Target: PTS EIIB type-3 domain-containing protein, from Eggerthia catenaformis

Target sequence: MRNIEIFKKWMIYQASDIPGMRIKEKNHTLYLSYKEKLALIKISTNNVIEESVHDRYGDGLFYLYYDFEHYSLAVSFFQAMLRVLIREENLFYHRILLCCSGGMTTSYFKLKMNKYLRLAHAPYYVEASALSDMGMIAHLYDAVFVAPQMTFAINRLKKEFPDKKIVPIDSEIFASYDCGKLYTLFTELLD

Starting binder, a 64-residue minibinder: MIYLLSFKATRRSSRAAFRLARRLVRRARRRLRRRHGSSARSIVLAVSPDSDGRYHIEIVISVR

Predicted starting complex, target first:
């Protein structure tokens, strides 16, 4: 089974786990309906994925077009679209990217942080990604927080993304998974 | 080695932003095929709203 076919099945599985989500597949397109919003995910035979979200009036809220090359990037792109699809219209969420080494990020800290943010009713959402993916994904996020082992890259990242807020995470915060202190950093940067 | 080519624009309406996005993708595909061949490229294009009600369009092309 090709990686793009596995990714399609994974997207269907992820969407089916969301209460209120309706899923239909027709002619290589996934239709995800959530409340009054509709997402379309077109999977072409030439390994192109196109994602869009529309409101009840048919107006576009989100659009992505990309070549499917890296599974981890495709996952991040789907999650970015999904956040627009399921978010309430009157709520604004700050999009936070944790940059770390090695492609797969600190999944535990990301999961723990998002749980903390939900319980605090805070308008932030966290994803994690490797440094090598930053050029392709950073524009989907409002700020980038850099893991302490990647501190050497901060000046390069600031030069590469001069309009992006790029902030190091203290090693004690990262090592102890201190969600409260990390949350304070989010509010200091983005409030 | 990878290098990135990017273009940014803003539009006030999502309709105008989506039209520009589709044109940019078609133009980028055609131009990159001529200059770099078919096996060395990927494109990421995004349209996203900001807090000011405008729509940001960004296309990023990686060349290997």
């Amino acid at each position: 089974m090709r990686n793009i076919e596995i990714f399609k099945k994974w997207m269907i599985y992820q969407a089916s786990d969301i209460p209120g989500m309706r899923i239909k597949e027709k002619n290589h397109t996934l239709y995800l309906s959530y409340k009054e919003k509709l997402a379309l995910i077109k999977i072409s035979t030439n390994n192109v994925i196109e994602e869009s979200v529309h409101d009840r009036y048919g107006d576009g809220l989100f659009y992505l077009y990309y070549d499917f090359e890296h599974y981890s990037l495709a996952v991040s792109f789907f999650q970015a679209m999904l956040r627009v699809l399921i978010r309430e219209e009157n709520l604004f969420y700050h999009r936070i990217l944790l940059c770390c080494s090695g492609g797969m990020t600190t999944s535990y800290f990301k999961l723990k942080m998002n749980k903390y943010l939900r319980l605090a009713h805070a308008p932030y959402y966290v994803e994690a990604s490797a440094l090598s993916d930053m050029g392709m994904i950073a524009h989907l996020y409002d700020a980038v927080f850099v893991a302490p082992q990647m501190t050497f890259a901060i000046n390069r990242l600031k030069k590469e993304f001069p309009d992006k807020k790029i902030v190091p995470i203290d090693s004690e915060i990262f090592a102890s998974y201190d969600c409260g202190k990390l949350y304070t950093l989010f509010t200091e940067l983005l409030d | 080695m990878i290098y990135l080519l990017s273009f940014k624009a803003t539009r006030r309406s999502s309709r105008a932003a989506f039209r520009l996005a589709r044109r940019l993708v078609r133009r980028a595909r055609r131009r990159l095929r001529r200059r770099h061949g078919s096996s060395a490229r990927s494109i990421v294009l995004a349209v996203s709203p900001d807090s000011d009600g405008r729509y940001h369009i960004e296309i990023v092309i990686s060349v290997r």

Every structure and every outcome below is computed: the verdicts on binding come from scoring the interfaces of predicted structures, not from measurements.

### Candidate 1: leucine 4 to tyrosine, aspartate 50 to asparagine, serine 51 to alanine

Together, these three mutations appear to improve binding to the target, according to the prediction. On the binder's first strand, Leu4 touches the target's Gly135; Tyr4 keeps that contact and adds Met136. Asp50, on strand 2, has no steady partner, and Asn50 only grazes Phe92. In the loop beside it, Ser51 hardly meets Phe92, while Ala51 rests against it. The less polar side chain at 51 and the larger aromatic at 4 plausibly suit these apolar neighbors, though the credit is shared. All three mutations carry forward into the new parent.

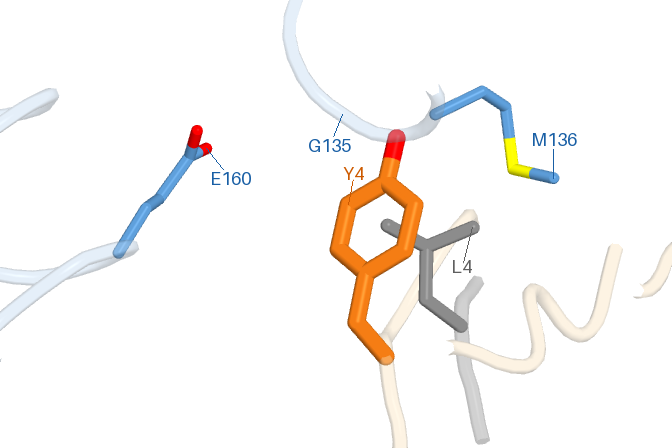
Leucine 4 to tyrosine, with the old side chain in gray, the new one in orange and the target's Gly135, Met136 and Glu160 in blue. The close-ups each come from a single predicted structure, whose polar contacts are dashed; the text counts only contacts that most of the models share.

### Candidate 2: arginine 29 to lysine, arginine 41 to alanine, valine 44 to leucine

Against the target, this triple variant is predicted to perform far worse than the parent. On helix 1, Arg29 hydrogen-bonds to the target's Tyr65 and pairs with Asp67; Lys29 only brushes Tyr65 and Asn46. On strand 2, Leu44 keeps Tyr66 and gains Leu64 but gives up Phe77, Met136 and His139. Residue 41 is marginal before and after. Elsewhere, Ser48 loses its hydrogen bond to Arg95, and Ala51 leaves Phe92. The drop probably reflects these combined losses, but no single mutation can be blamed. The parent stays as it was.

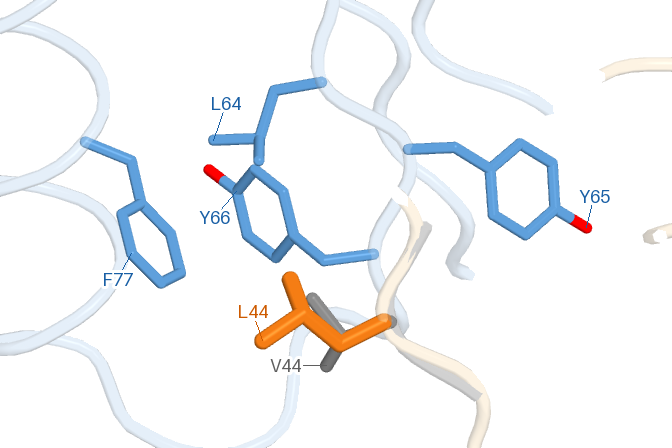
Valine 44 to leucine, with the old binder laid onto the new pose, near the target's Leu64, Tyr65, Tyr66 and Phe77.

### Candidate 3: valine 44 to glutamine, serine 48 to glutamate, alanine 51 to isoleucine

Scored against the target, this variant shows a large predicted loss in affinity. In the parent, Val44 lies against Tyr66, Phe77, Met136 and His139, Ser48 hydrogen-bonds to Arg95, and Ala51 covers Phe92. For the variant, the model finds no placement it can trust, so the new contacts cannot be read. One possible reason is that polar glutamine fits poorly among the mostly apolar neighbors of position 44, but the three mutations are not separated. The parent is unchanged.

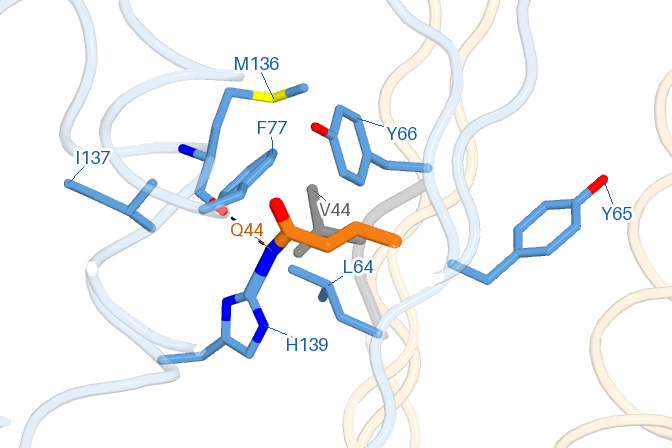
Valine 44 to glutamine, drawn with target residues Leu64, Tyr65, Tyr66, Phe77, Met136, Ile137 and His139.

### Candidate 4: arginine 29 to lysine, arginine 41 to glutamine, leucine 45 to methionine

When you put these three mutations into the binder, predicted affinity for the target falls. Yet the contacts at the mutated positions survive. Lys29 keeps its hydrogen bond to Tyr65 and its salt bridge to Asp67, Gln41 still skims Asp67 and Glu69, and Met45 still covers Tyr63 and pairs through its backbone with Tyr65. The one recorded loss is a backbone hydrogen bond between the binder's Ile43 and the target's Asp67, too little to explain the result with confidence. The parent stays.

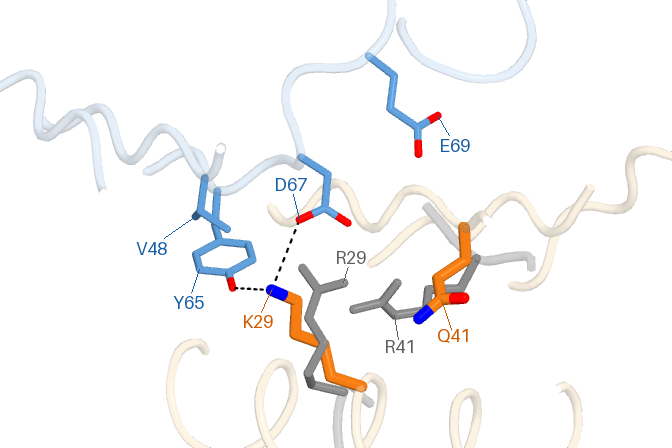
Arginine 29 to lysine and arginine 41 to glutamine, beside the target's Val48, Tyr65, Asp67 and Glu69.

### Candidate 5: arginine 15 to asparagine, isoleucine 43 to histidine, valine 44 to phenylalanine

This trio appears to impair binding to the target severely, again by prediction. In the parent, Arg15 on helix 1 forms a salt bridge with Asp59. On strand 2, Ile43 covers Tyr65 and bonds through its backbone to Asp67, next to Val44 in its apolar surroundings. The variant has no reliable predicted placement, so what replaces these contacts is unknown. Asparagine carries no charge to pair with Asp59, which may contribute, but the mutations arrive together. None is kept.

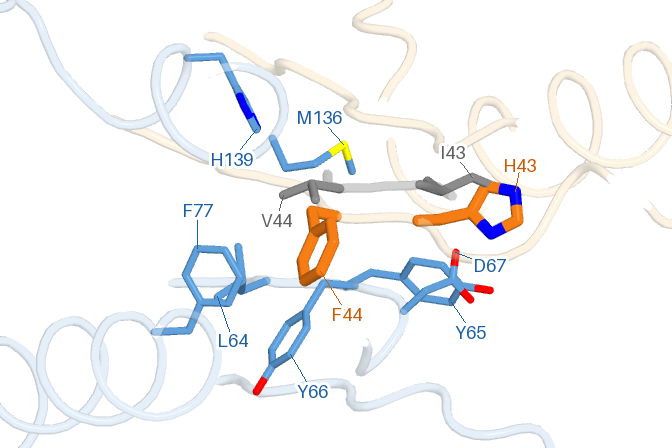
Valine 44 to phenylalanine and isoleucine 43 to histidine, with the variant laid onto the earlier design's pose, near the target's Leu64, Tyr65, Tyr66, Asp67, Phe77, Met136 and His139.

### Candidate 6: valine 25 to arginine

Against the target, the arginine 25 variant is predicted to perform better than the parent. Val25, on helix 1, touches only Tyr65. Arg25 keeps that contact, adds a hydrogen bond to Tyr63 and forms a salt bridge with Glu50. Some contacts elsewhere shift: Pro49 gains Phe92 as Ala51 leaves it, and both Val44 and Glu58 lose His139. The likeliest reason for the gain is the positive charge meeting the target's negative Glu50. Arg25 joins the parent.

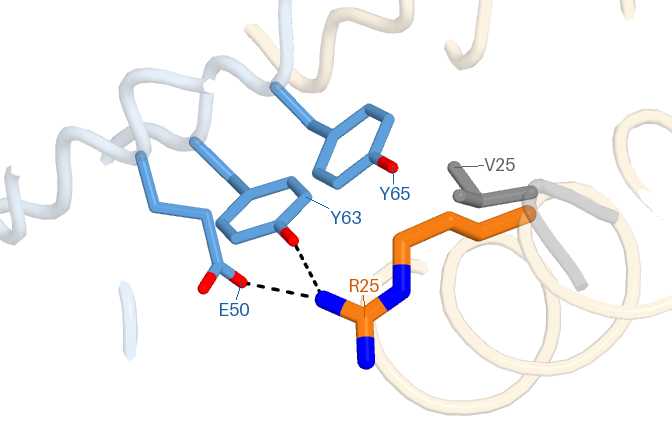
Valine 25 to arginine, near the target's Glu50, Tyr63 and Tyr65.

### Candidate 7: methionine 1 to arginine, tyrosine 55 to tryptophan

Scored against the target, this pair gives a predicted gain in affinity. Residue 1, in the loop at the start of the chain, has no steady target contact before or after. Residue 55, on strand 3, lies against Leu61 and Phe92 as tyrosine and still does as tryptophan. The contact list therefore doesn't explain the gain; tryptophan's larger aromatic surface may cover those apolar residues better, but nothing here isolates it. Both mutations carry forward.

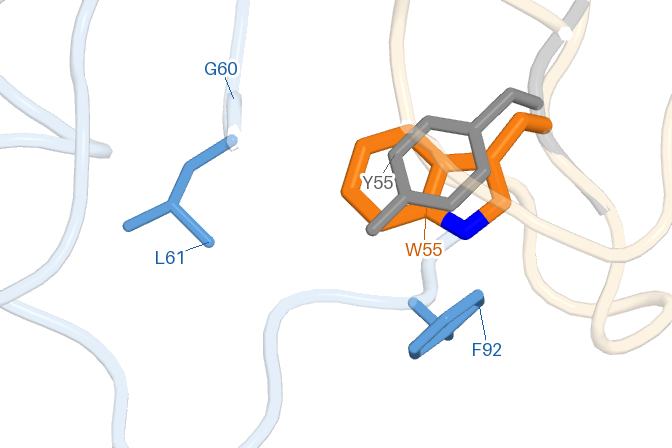
Tyrosine 55 to tryptophan, near the target's Gly60, Leu61 and Phe92.

### Candidate 8: serine 48 to phenylalanine

When you put phenylalanine at position 48, predicted affinity for the target holds about level. On strand 2, Ser48 touches Phe62 and hydrogen-bonds to Arg95. Phe48 gives up the hydrogen bond, stays against Phe62 and spreads onto Arg95 and Leu140. The added apolar contact perhaps just balances the lost polar one. The parent keeps serine.

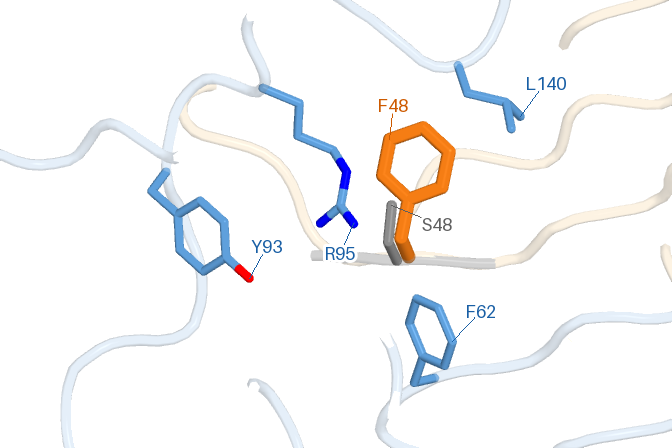
Serine 48 to phenylalanine, near the target's Phe62, Tyr93, Arg95 and Leu140.

### Candidate 9: serine 42 to arginine

This mutation appears to have almost no effect on predicted binding to the target. Ser42, on strand 2, touches Asp67 and Glu69 and hydrogen-bonds to Glu69. Arg42 keeps both neighbors, reaches Met136 and forms a salt bridge with Glu69. Meanwhile, Ser48 loses its contacts with Phe62 and Arg95, which may offset the new charge pair. The parent keeps serine here too.

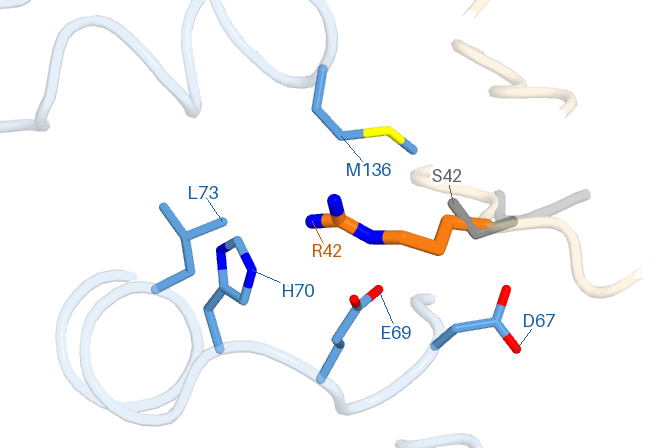
Serine 42 to arginine, near the target's Asp67, Glu69, His70, Leu73 and Met136.

### Candidate 10: arginine 25 to glutamine, valine 47 to alanine, alanine 51 to arginine

Against the target, this triple variant is predicted to perform worse than the parent. Gln25 still touches Tyr65 but loses the salt bridge to Glu50 and the hydrogen bond to Tyr63. Ala47, on strand 2, keeps its backbone pairing and its contact with Tyr63. Arg51 trades its neighbors Tyr93 and His94, and a backbone hydrogen bond to Tyr93, for Phe92. Lys8 gains a salt bridge with Asp163, while Ser6 loses His139. With losses at two mutated positions, the cause stays shared. The parent is unchanged.

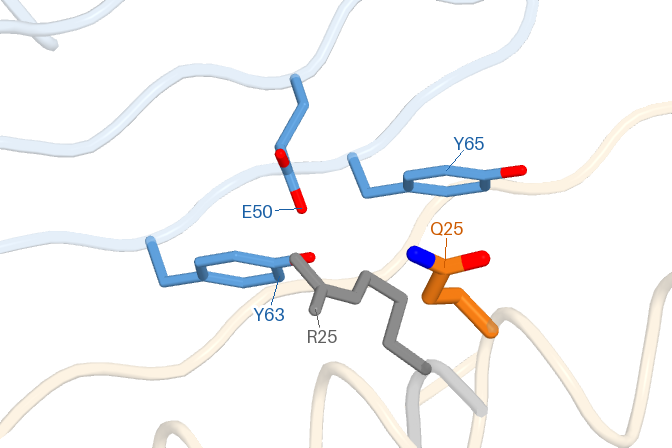
Arginine 25 to glutamine, near the target's Glu50, Tyr63 and Tyr65.

### Candidate 11: arginine 25 to leucine, serine 48 to phenylalanine, glutamate 58 to valine

Scored against the target, this variant shows a predicted gain in affinity. Leu25 keeps Tyr65 but drops the polar contacts with Glu50 and Tyr63. Phe48 covers Arg95 and Leu140. On strand 3, Glu58 gives up a salt bridge with Arg95, and Val58 lies against His139 and Leu140. Three less polar side chains may suit this largely apolar surface. Phenylalanine 48 alone changes little in this same parent, so the gain rests on the other two or on the combination. All three carry forward.

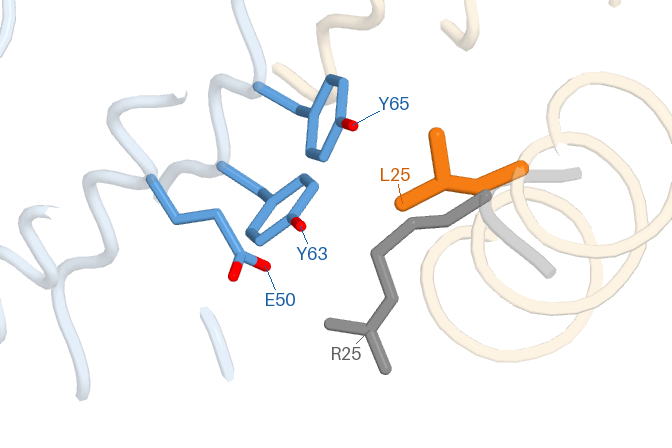
Arginine 25 to leucine, near the target's Glu50, Tyr63 and Tyr65.

### Candidate 12: valine 44 to leucine

When you put leucine at position 44, predicted affinity for the target stays about the same. Val44 now touches Met136 and Leu140; Leu44 keeps both and adds Leu64, Phe77 and Ile137. Val60 loses His139 in exchange. Both side chains are apolar, which may be why the swap is tolerated. The parent keeps valine.

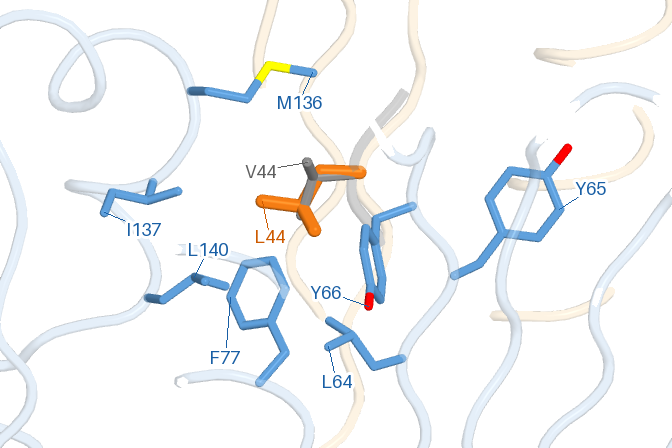
Valine 44 to leucine, near the target's Leu64, Tyr65, Tyr66, Phe77, Met136, Ile137 and Leu140.

### Candidate 13: tyrosine 3 to arginine, serine 42 to arginine, valine 44 to leucine

This combination appears to have little or no effect on predicted binding to the target. Residue 3, on strand 1, has no steady target contact either way. Arg42 keeps Asp67 and gains a salt bridge with Glu69, and Leu44 again touches more apolar residues than valine does. Extra contacts evidently need not raise the predicted affinity. The parent stays.

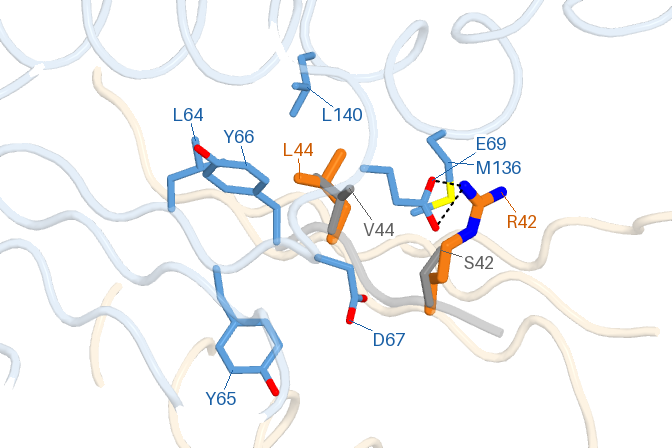
Valine 44 to leucine and serine 42 to arginine, near the target's Leu64, Tyr65, Tyr66, Asp67, Glu69, Met136 and Leu140.

### Candidate 14: arginine 31 to glutamate, valine 44 to leucine

Against the target, this pair is predicted to perform on par with the parent. Residue 31, on helix 1, makes no steady contact as arginine or as glutamate, so reversing its charge plausibly matters little. Leu44 makes the same wider set of apolar contacts as in candidate 12. Neither mutation is kept.

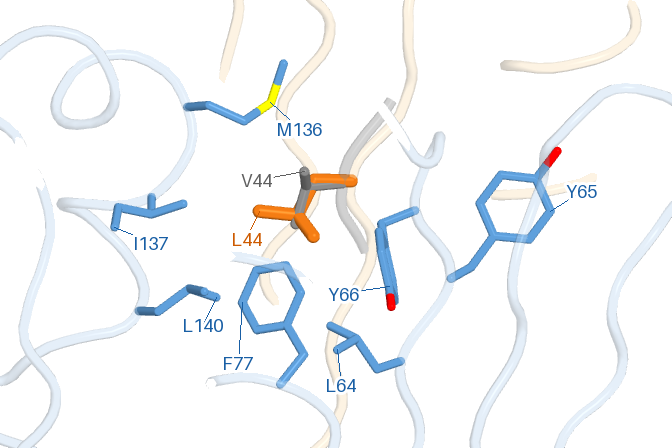
Valine 44 to leucine, in the variant that also carries glutamate 31, near the target's Leu64, Tyr65, Tyr66, Phe77, Met136, Ile137 and Leu140.

### Candidate 15: arginine 29 to lysine

Scored against the target, this variant shows essentially no predicted change in affinity. In this parent, Arg29 touches only Tyr65, and Lys29 does the same. Both side chains are long and positively charged, which fits the even result. The parent keeps arginine.

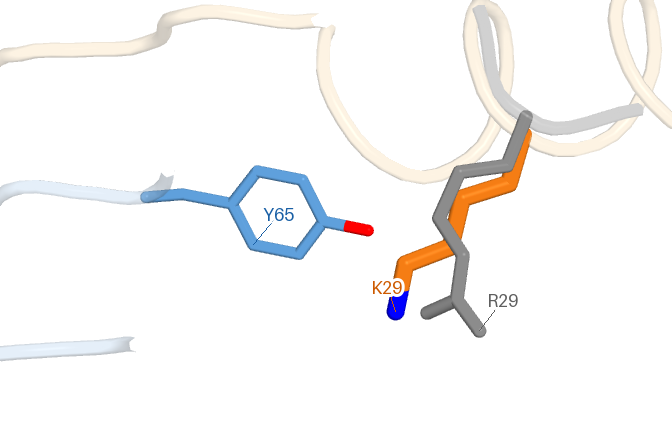
Arginine 29 to lysine, near the target's Tyr65.

### The final design

Candidate 11 is the overall best, and it is predicted to bind far better than the starting design.

Final binder: RIYYLSFKATRRSSRAAFRLARRLLRRARRRLRRRHGSSARSIVLAVFPNADGRWHIVIVISVR

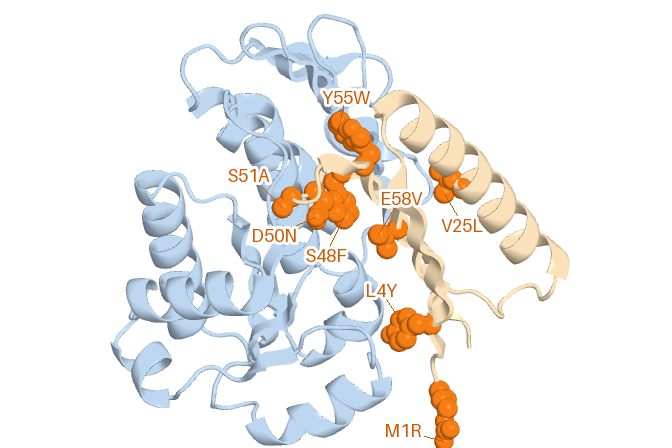
The whole final complex, with the target in pale blue, the binder in pale orange and the side chains that differ from the start as orange spheres.

### What this target wants from a binder

The predictions favor a mostly apolar face with a few polar anchors. Strand 2 is central: Ile43, Leu45 and Val47 cover Tyr65 and Tyr63 and bond through their backbones to the target's strand. Position 44 wants a modest apolar side chain. Valine and leucine score alike in the later parent, while glutamine and phenylalanine appear only in combinations that fall badly.

Around Phe92, Met136, His139 and Leu140, the favored side chains are aromatic or apolar: Tyr4, Phe48, Trp55 and Val58. Most of these arrive in groups, so their separate worth is uncertain. On helix 1, Phe18 covers Gly60, Phe62 and Tyr63, and Arg15 pairs with Asp59, a charge worth keeping. Position 25 accepts arginine, which improves on valine by itself, or leucine as part of a winning trio; glutamine appears only in a weaker one.

Positions 29 and 42 are forgiving, since lysine at 29 and arginine at 42 each leave the prediction level on their own. Be wary of polar replacements within the apolar patch, and of changing several strand 2 residues at once. Lys8 also sits close to the target's Lys164, a like-charge pairing that no candidate tests.